User: The target is an amidohydrolase family protein from Actinomycetota.

Target sequence: MYARAVELDVPLFIHPAPSGIDGPLLDRRLRRFDLDLQLEFAYEETITVAMLVYGGVLHRHPDLDVCVSHGGGATSVMYPKLRHAARTRAWSPDWLRAEGAFDRLLRRLWFDVHVGDDAAVGLLVDRVGTDHLVYGTNFGGWDSAIHHTPDPALVAVLDDNARRLLRLPPTA

Starting minibinder: SRVLGSVPIVVGDVRATLFMSEVDEYRLASVLFRDTESDDDQFIEVVARFPARDVPNDEDHIRAARRFLAELLGIPNN

Predicted starting complex, target first:
């Protein structure tokens, strides 16, 4: 699939499949307070980011564009731990242990800024910069849990980024 | 430039939802399907763009999206 997406020059958007959609919840405690919506998406999105970076999908497919919803879940908070593991853990391959390799791979991923508030957007920007951030959280889907509008200057950058991700020409 | 609608589509054994939208001179096909070939069991959305002149109506848009999904997944287009 990934190689075909590169050949076709199309981006991929990855959305979590909650554990309860076709069977029992991964963790039965998630039934309370809609935690399957509130936490499990962030959990699955964080795992997706880790699998794409550590698992070598981005390394093997240098032209692949992948967008992860909700700013990559907890990625911006977990960033120091995820980066440290990439450098130090026995399972980490040589191409990931190299100085700056984790950051280069992470910054190739695309993220929407559907993260709740300006402080969360600011942390995401601090971790990954602005070049692969997008506004307009739902390219044809139905995810509309929290609406937050960033600063207008940032929104303009994010709209141009979204056009670039979608292989659309920039606005005149 | 806005969402035009959504419809179910099927290609081979793959069930997907097509979201149709229009931006500038393009029609976009956002195809949402379940990836069961990976260990992660996740939904994948793929966005293809078509020049609007090549898909002037919803029927042509749907047809182009089905062909695109078949090509992406390596399924023979019947």
């Amino acid at each position: 699939m990934y190689a075909r997406a590169v050949e076709l020059d199309v981006p991929l958007f990855i959305h979590p499949a909650p554990s309860g959609i076709d069977g029992p919840l991964l963790d039965r405690r998630l039934r309370r307070f809609d935690l399957d919506l509130q936490l499990e998406f962030a959990y699955e999105e964080t795992i997706t980011v880790a699998m794409l970076v550590y698992g070598g999908v981005l390394h093997r497919h240098p032209d692949l564009d992948v967008c992860v919803s909700h700013g990559g879940g907890a990625t911006s908070v977990m960033y120091p731990k995820l980066r440290h593991a990439a450098r130090t853990r026995a399972w980490s391959p040589d191409w990931l242990r190299a100085e700056g390799a984790f950051d280069r791979l992470l910054r190739r991923l695309w993220f929407d800024v559907h993260v709740g508030d300006d402080a969360a957007v600011g942390l995401l920007v601090d971790r990954v910069g602005t070049d692969h951030l997008v506004y307009g959280t739902n390219f044809g889907g139905w995810d509309s849990a929290i609406h937050h509008t960033p600063d207008p200057a940032l929104v303009a950058v994010l709209d141009d980024n979204a056009r670039r991700l979608l292989r659309l020409p920039p606005t005149a | 430039s806005r969402v035009l609608g959504s419809v179910p589509i099927v290609v081979g054994d793959v069930r997907a939802t097509l979201f149709m939208s229009e931006v500038d001179e393009y029609r976009l096909a956002s195809v949402l399907f379940r990836d069961t070939e990976s260990d992660d069991d996740q939904f994948i959305e793929v966005v293809a763009r078509f020049p609007a002149r090549d898909v002037p109506n919803d029927e042509d848009h749907i047809r182009a999206a089905r062909r695109f999904l078949a090509e992406l997944l390596g399924i023979p287009n019947n």

Reply: All structures and binding effects discussed here are computed, not measured.

User: The first variant is E25F/R34W. Binder Glu25 has no steady contact, while Arg34 forms a salt bridge with target Asp22. What happens?

Reply: Predicted binding is reduced. Trp34 lies against target Ala17 and Asp22, and Phe25 finds no partner. Losing the charge pair is a plausible cause.

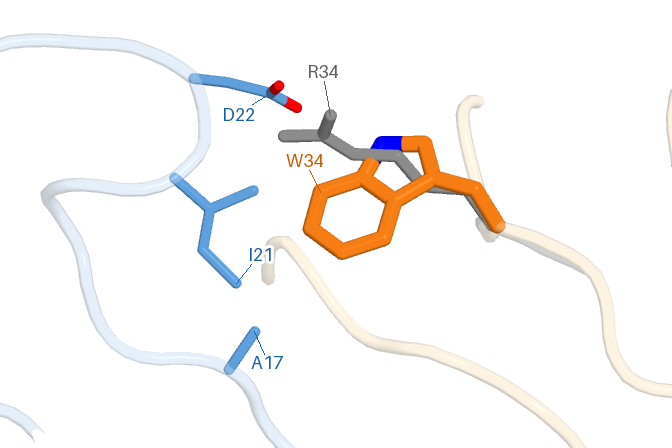
R34W near target Ala17 and Asp22, with the old side chain gray, the new one orange and target residues blue. Only one of the repeated predictions is pictured each time, with dashes for its possible hydrogen bonds; the discussion ignores those that don't recur across predictions.

User: What about E25A/L32Y/F43L/L73G? Binder Phe43 touches target Ala17 and Ile21 and has a backbone hydrogen bond with His15. Binder Leu32 grazes target His15, and Leu73 grazes Arg4.

Reply: It is predicted to bind worse. Tyr32 and Leu43 both reach target Phe139, while Ala25 and Gly73 make no lasting contact. Leu43 keeps the backbone bond but leaves target Ala17 and Ile21, which may contribute.

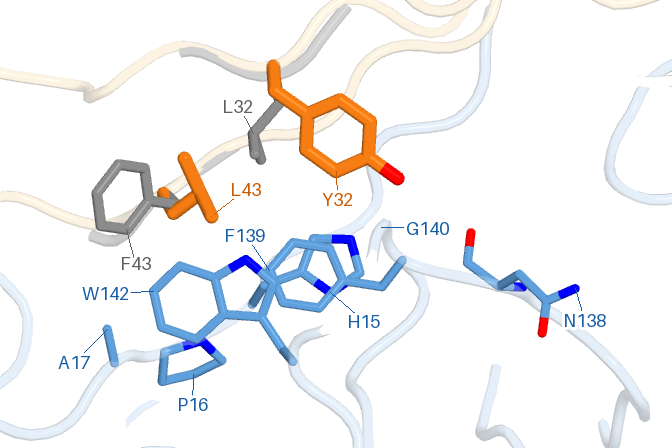
F43L and L32Y near target His15, Ala17 and Phe139.

User: And S6M/R49M? Binder Ser6 is off the interface. Arg49 rests against target Arg167 and Leu168, hydrogen-bonding to the Arg167 backbone.

Reply: The predicted loss is large. Met6 stays off the interface, and Met49 keeps both neighbors but loses the hydrogen bond. Arginine's charged tip may matter here.

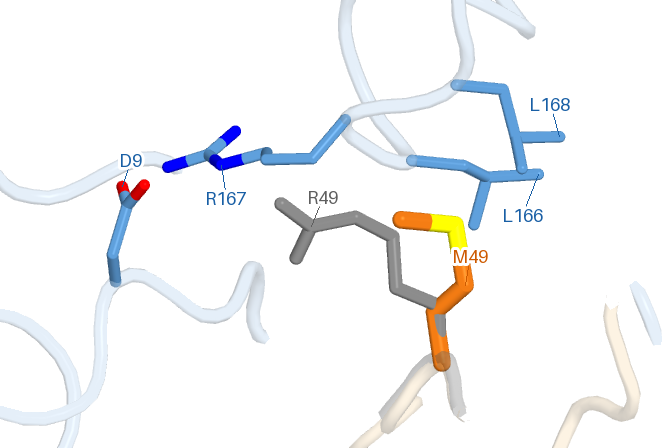
R49M beside target Arg167 and Leu168.

User: Next is S30P/I44V/E71D/L72H. Binder Ser30 brushes target Phe139, Ile44 touches Met1 and Ile14, Glu71 touches Leu8, and Leu72 sits among Met1, Arg4, Ala5 and Leu8.

Reply: Predicted binding is greatly reduced, and no reliable complex emerges to show contacts. Proline could disrupt its strand, or histidine could suit the largely nonpolar site poorly.

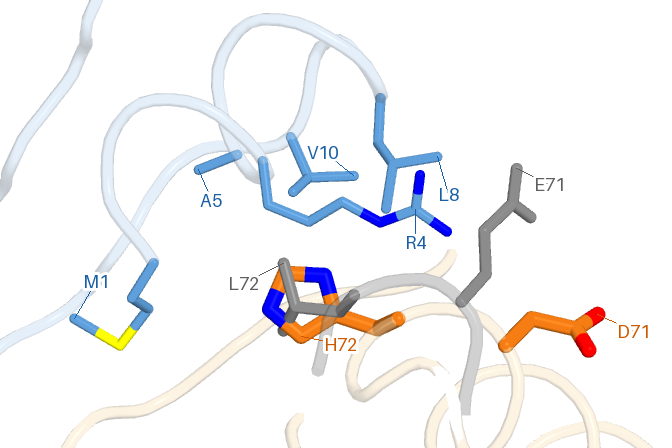
L72H and E71D near target Met1, Arg4, Ala5 and Leu8.

User: How does F43H/E45W fare? Binder Phe43 touches target Ala17 and Ile21. Binder Glu45 lies against target Phe13, pairs with its backbone and hydrogen-bonds to His15.

Reply: It gives a predicted loss. His43 leaves target Ile21, and Trp45 gains target Phe139 and Trp142 but drops the His15 bond. Either change could be responsible.

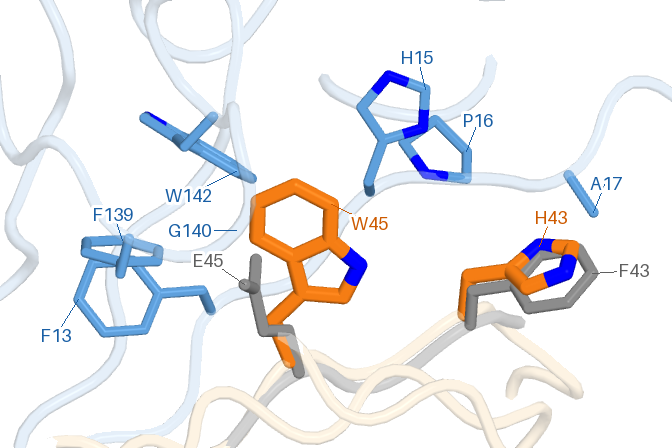
E45W and F43H near target Phe13, His15, Ala17 and Trp142.

User: What does L72S do alone, at the binder position facing target Met1, Arg4, Ala5 and Leu8?

Reply: It is predicted to bind far worse. Serine only skims target Met1, Arg4 and Leu8, and binder Ile44 and Val46 also lose contacts. A large hydrophobic side chain probably holds the binder's helix against this patch.

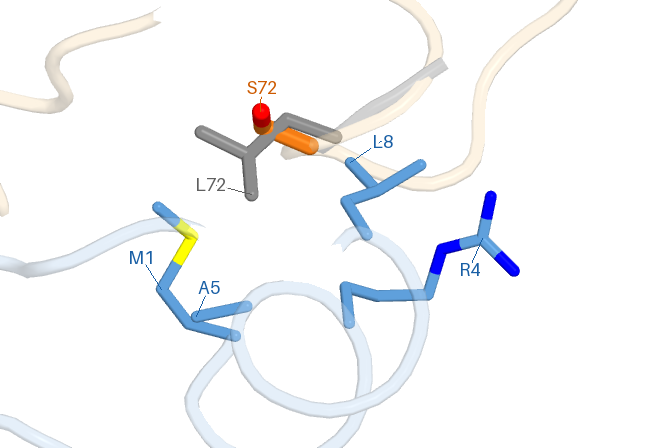
L72S facing target Met1, Arg4, Ala5 and Leu8.

User: And E45F, replacing the binder glutamate that meets target Phe13 and His15?

Reply: Predicted binding is reduced. The ring keeps target Phe13 and adds Phe139 and Trp142, but cannot hydrogen-bond to His15. That polar link seems worth more than extra aromatic contact.

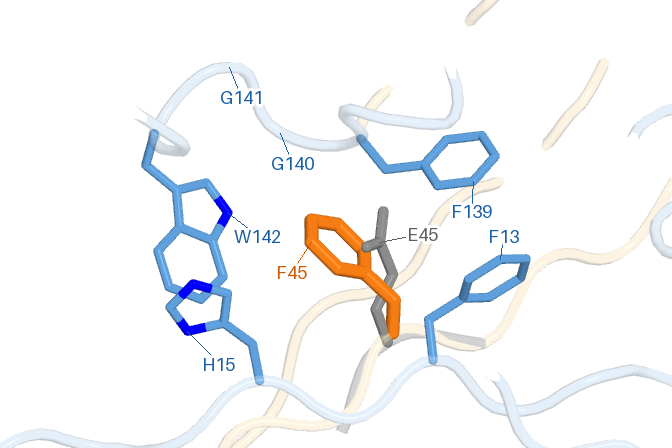
E45F among target Phe13, His15, Phe139 and Trp142.

User: Consider Y26R/I44L/E45Q/V47I. Binder Tyr26 covers target Leu168 and Pro169, Ile44 touches Met1 and Ile14, Glu45 bonds to His15, and Val47 touches Phe13 and Leu166.

Reply: This is a large predicted loss, with too uncertain a placement to read contacts. Putting a charge where binder Tyr26 meets nonpolar residues may hurt, as may reshaping the strand at positions 44 to 47.

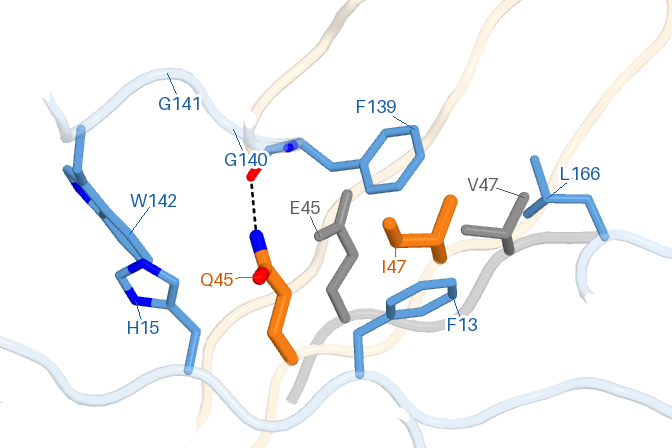
E45Q and V47I near target Phe13, His15 and Leu166.

User: What about D40N? Binder Asp40 is in a loop, with no stable target contact.

Reply: Predicted binding is improved, making this the incumbent. Asn40 lightly touches target Ile47, Thr48 and Met51. Such faint contacts explain little, but removing a negative charge may help near the target's acidic Glu44 and Glu45.

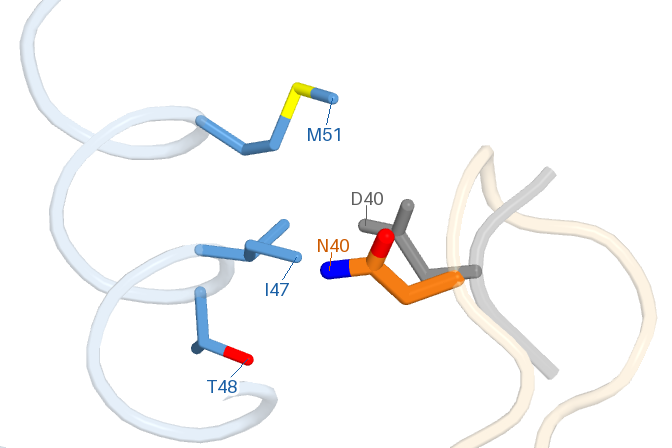
D40N near target Ile47, Thr48 and Met51.

User: On that incumbent, what does R49W/L73V do? Binder Arg49 hydrogen-bonds to the backbone of target Arg167, and Leu73 grazes Met1 and Arg4.

Reply: It is predicted to bind much worse. Val73 loses touch, while Trp49 hydrogen-bonds to the backbones of target Leu166 and Arg167, so hydrogen bonding alone seems insufficient. Both replacements of binder Arg49 remove its charge, though neither is tested alone.

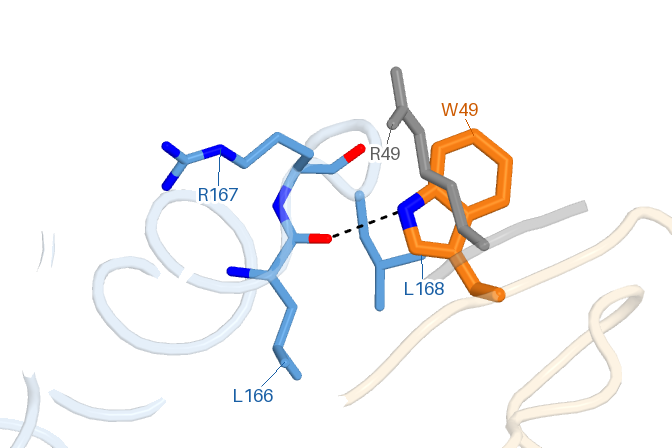
R49W beside target Leu166, Arg167 and Leu168.

User: Next is N40L/F43P. Binder Asn40 skims target Ile47, Thr48 and Met51. Binder Phe43 now touches target His15, Ala17, Ile21 and Trp142, with its backbone bond to His15.

Reply: The pair brings a predicted gain and is carried forward. Leu40 reaches target Leu52. Pro43 keeps only target Ala17, while binder Gln42 gains target Pro16 and a bond to the Ala17 backbone. Nonpolar contact and a stiffer loop may outweigh the lost His15 bond.

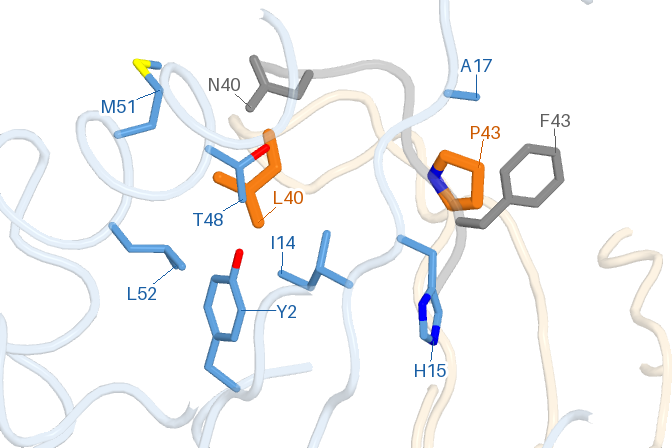
F43P and N40L near target His15, Ala17, Met51 and Leu52.

User: And V23Q, where binder Val23 leans on target Leu168?

Reply: Predicted binding is sharply reduced. Gln23 still touches that leucine, but binder Tyr26 loses target Pro169, and binder Val47 loses its backbone bond with target Pro11. A small nonpolar residue probably seats this edge of the sheet better.

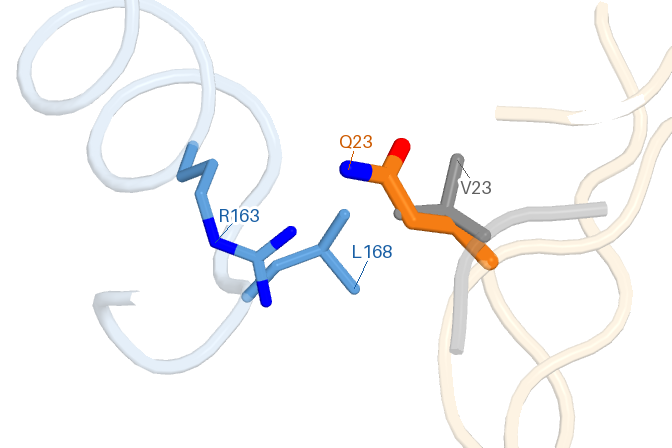
V23Q near target Arg163 and Leu168.

User: How about L72Y/G74E? Binder Leu72 sits among target Met1, Arg4, Ala5 and Leu8, and Gly74 just reaches Arg4.

Reply: Predicted binding is essentially unchanged, so the incumbent stays. Tyr72 keeps most of the patch and hydrogen-bonds to the backbone of target Met1, while Glu74 forms a salt bridge with target Arg4. Contacts lost by binder Phe33, Ile44 and Phe68 may offset these additions.

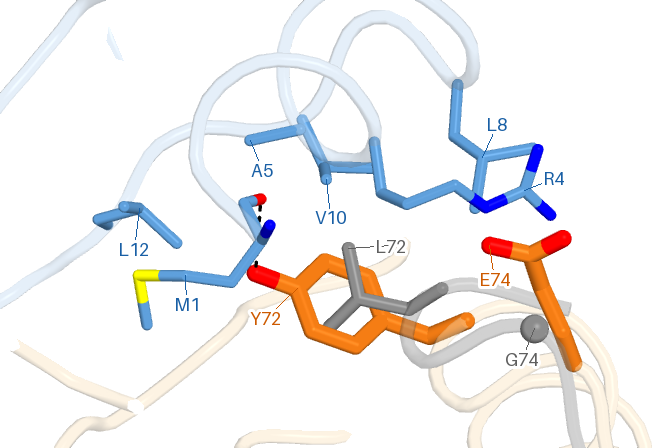
L72Y and G74E near target Met1, Arg4, Ala5 and Leu8.

User: Take L40Y/V46L/L72V/L73Y. Binder Leu40 touches target Leu52, Val46 touches Val10 and Leu12, Leu72 covers the patch around Ala5, and Leu73 touches Met1.

Reply: The result is a large predicted loss. Tyr40 gains contacts, including a hydrogen bond to target Tyr2. However, Leu46 keeps only target Leu12, Val72 keeps only Leu8, and Tyr73 has no steady partner. Shrinking binder position 72 is a likely contributor, given L72S.

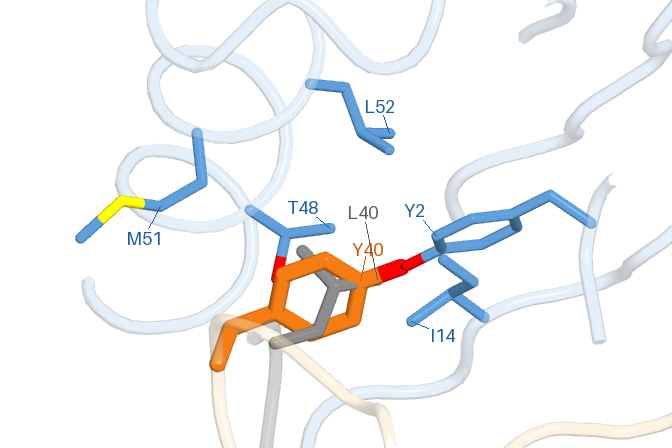
L40Y among target Tyr2, Ile14, Met51 and Leu52.

User: What about S30G/D39E/D41R/Q42L? Binder Ser30 brushes target Phe139 and Gly140, Asp39 brushes Met51 and Val57, and Asp41 has no lasting contact. Binder Gln42 touches target Pro16 and hydrogen-bonds to Ala17 and Glu44.

Reply: It is predicted to bind better and becomes the incumbent. Arg41 forms salt bridges with target Glu40 and Glu44 and bonds to the backbones of Asp22 and Pro24. Leu42 nestles among target Ile14, Pro16, Ile21, Glu44 and Glu45. Gly30 and Glu39 make little or no contact, so charge pairing and nonpolar burial probably share the credit.

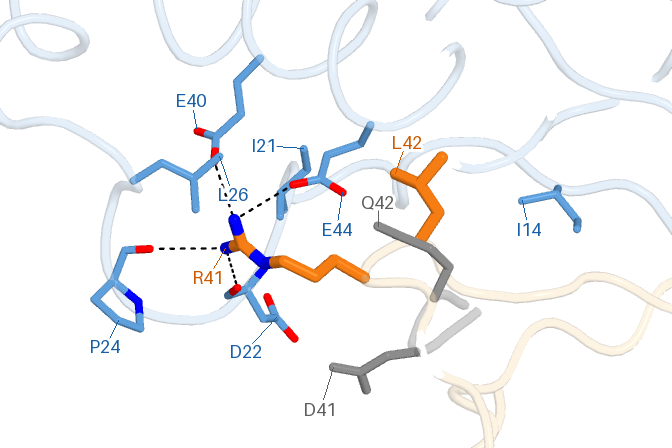
Q42L and D41R near target Ile14, Ile21, Glu40 and Glu44.

User: What does L42H do to that binder leucine, lodged by target Ile14, Pro16 and Ile21?

Reply: Predicted binding is reduced. His42 hydrogen-bonds to the backbones of target Ala17 and Glu44 but loses Ile21 and Glu45. The site appears to value hydrophobic fit over added polar bonds.

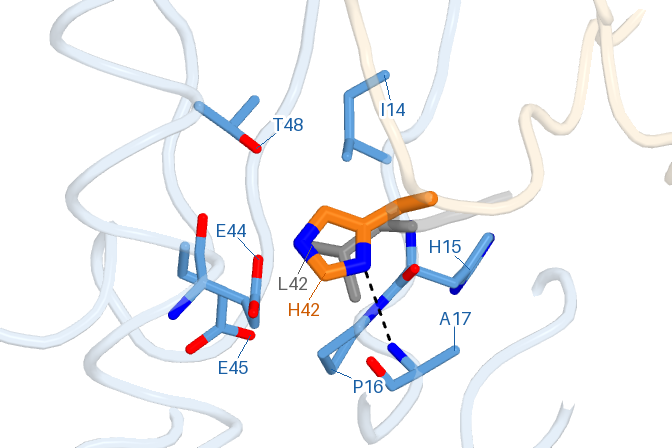
L42H among target Ile14, Pro16, Ala17 and Glu44.

User: And Y26M/D35S/L40K/E45L? Binder Tyr26 covers target Leu168 and Pro169, Asp35 touches Met1, Leu40 touches Thr48 and Met51, and Glu45 bonds to His15.

Reply: It is predicted to bind far worse. Met26 and Ser35 lose their contacts, Lys40 only grazes target Asp22 and Glu44, and Leu45 trades the target His15 bond for contact with Phe13 and Phe139. The damage may be cumulative.

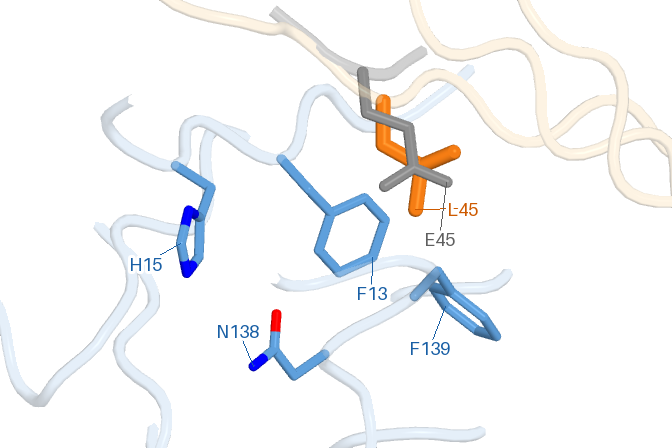
E45L near target Phe13, His15 and Phe139.

User: What about R41H/V47L? Binder Arg41 pairs with target Glu40 and Glu44. Binder Val47 touches target Phe13 and Leu166 and has a backbone bond with Pro11.

Reply: There is a predicted loss. Leu47 keeps those contacts and adds target Phe139, whereas His41 holds none. The missing salt bridges are the likelier cause.

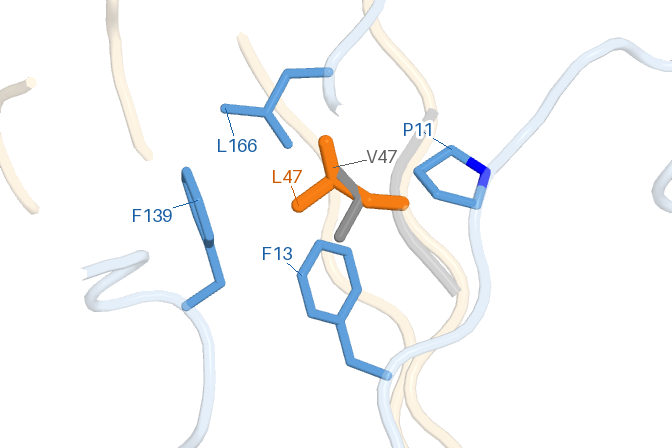
V47L among target Pro11, Phe13, Phe139 and Leu166.

User: Which design is best overall?

Reply: The incumbent carrying S30G/D39E/D40L/D41R/Q42L/F43P, which has a confidently modelled interface and is predicted to bind far better than the start.

Final sequence: SRVLGSVPIVVGDVRATLFMSEVDEYRLAGVLFRDTESELRLPIEVVARFPARDVPNDEDHIRAARRFLAELLGIPNN

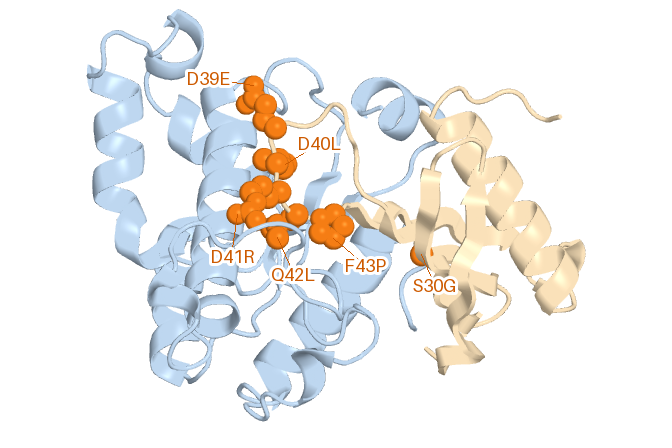
The final complex, with the target pale blue, the binder pale orange and side chains that differ from the start as orange spheres.

User: What does this target want from a binder?

Reply: The predictions favor a binder strand paired with the target backbone at Pro11 and Phe13, with Glu45 bonding to target His15 and nonpolar Ile44, Val46 and Val47 alongside. They favor a large hydrophobic residue at binder position 72 against target Ala5 and Leu8, and binder Val23 and Tyr26 against target Leu168.

In the binder's loop, they favor Leu40 by target Met51, Arg41 for target Glu40 and Glu44, and Leu42 by target Ile14 and Ile21, followed by Pro43. Binder Arg34 and Arg49 also look worth keeping, though the evidence for these, Tyr26, Leu40, Arg41 and Pro43 comes from combined changes.

Single changes argue against aspartate at binder position 40, glutamine at 23, histidine at 42, serine at 72 and phenylalanine at 45. New contacts often fail to improve predicted binding when they displace a well-matched interaction.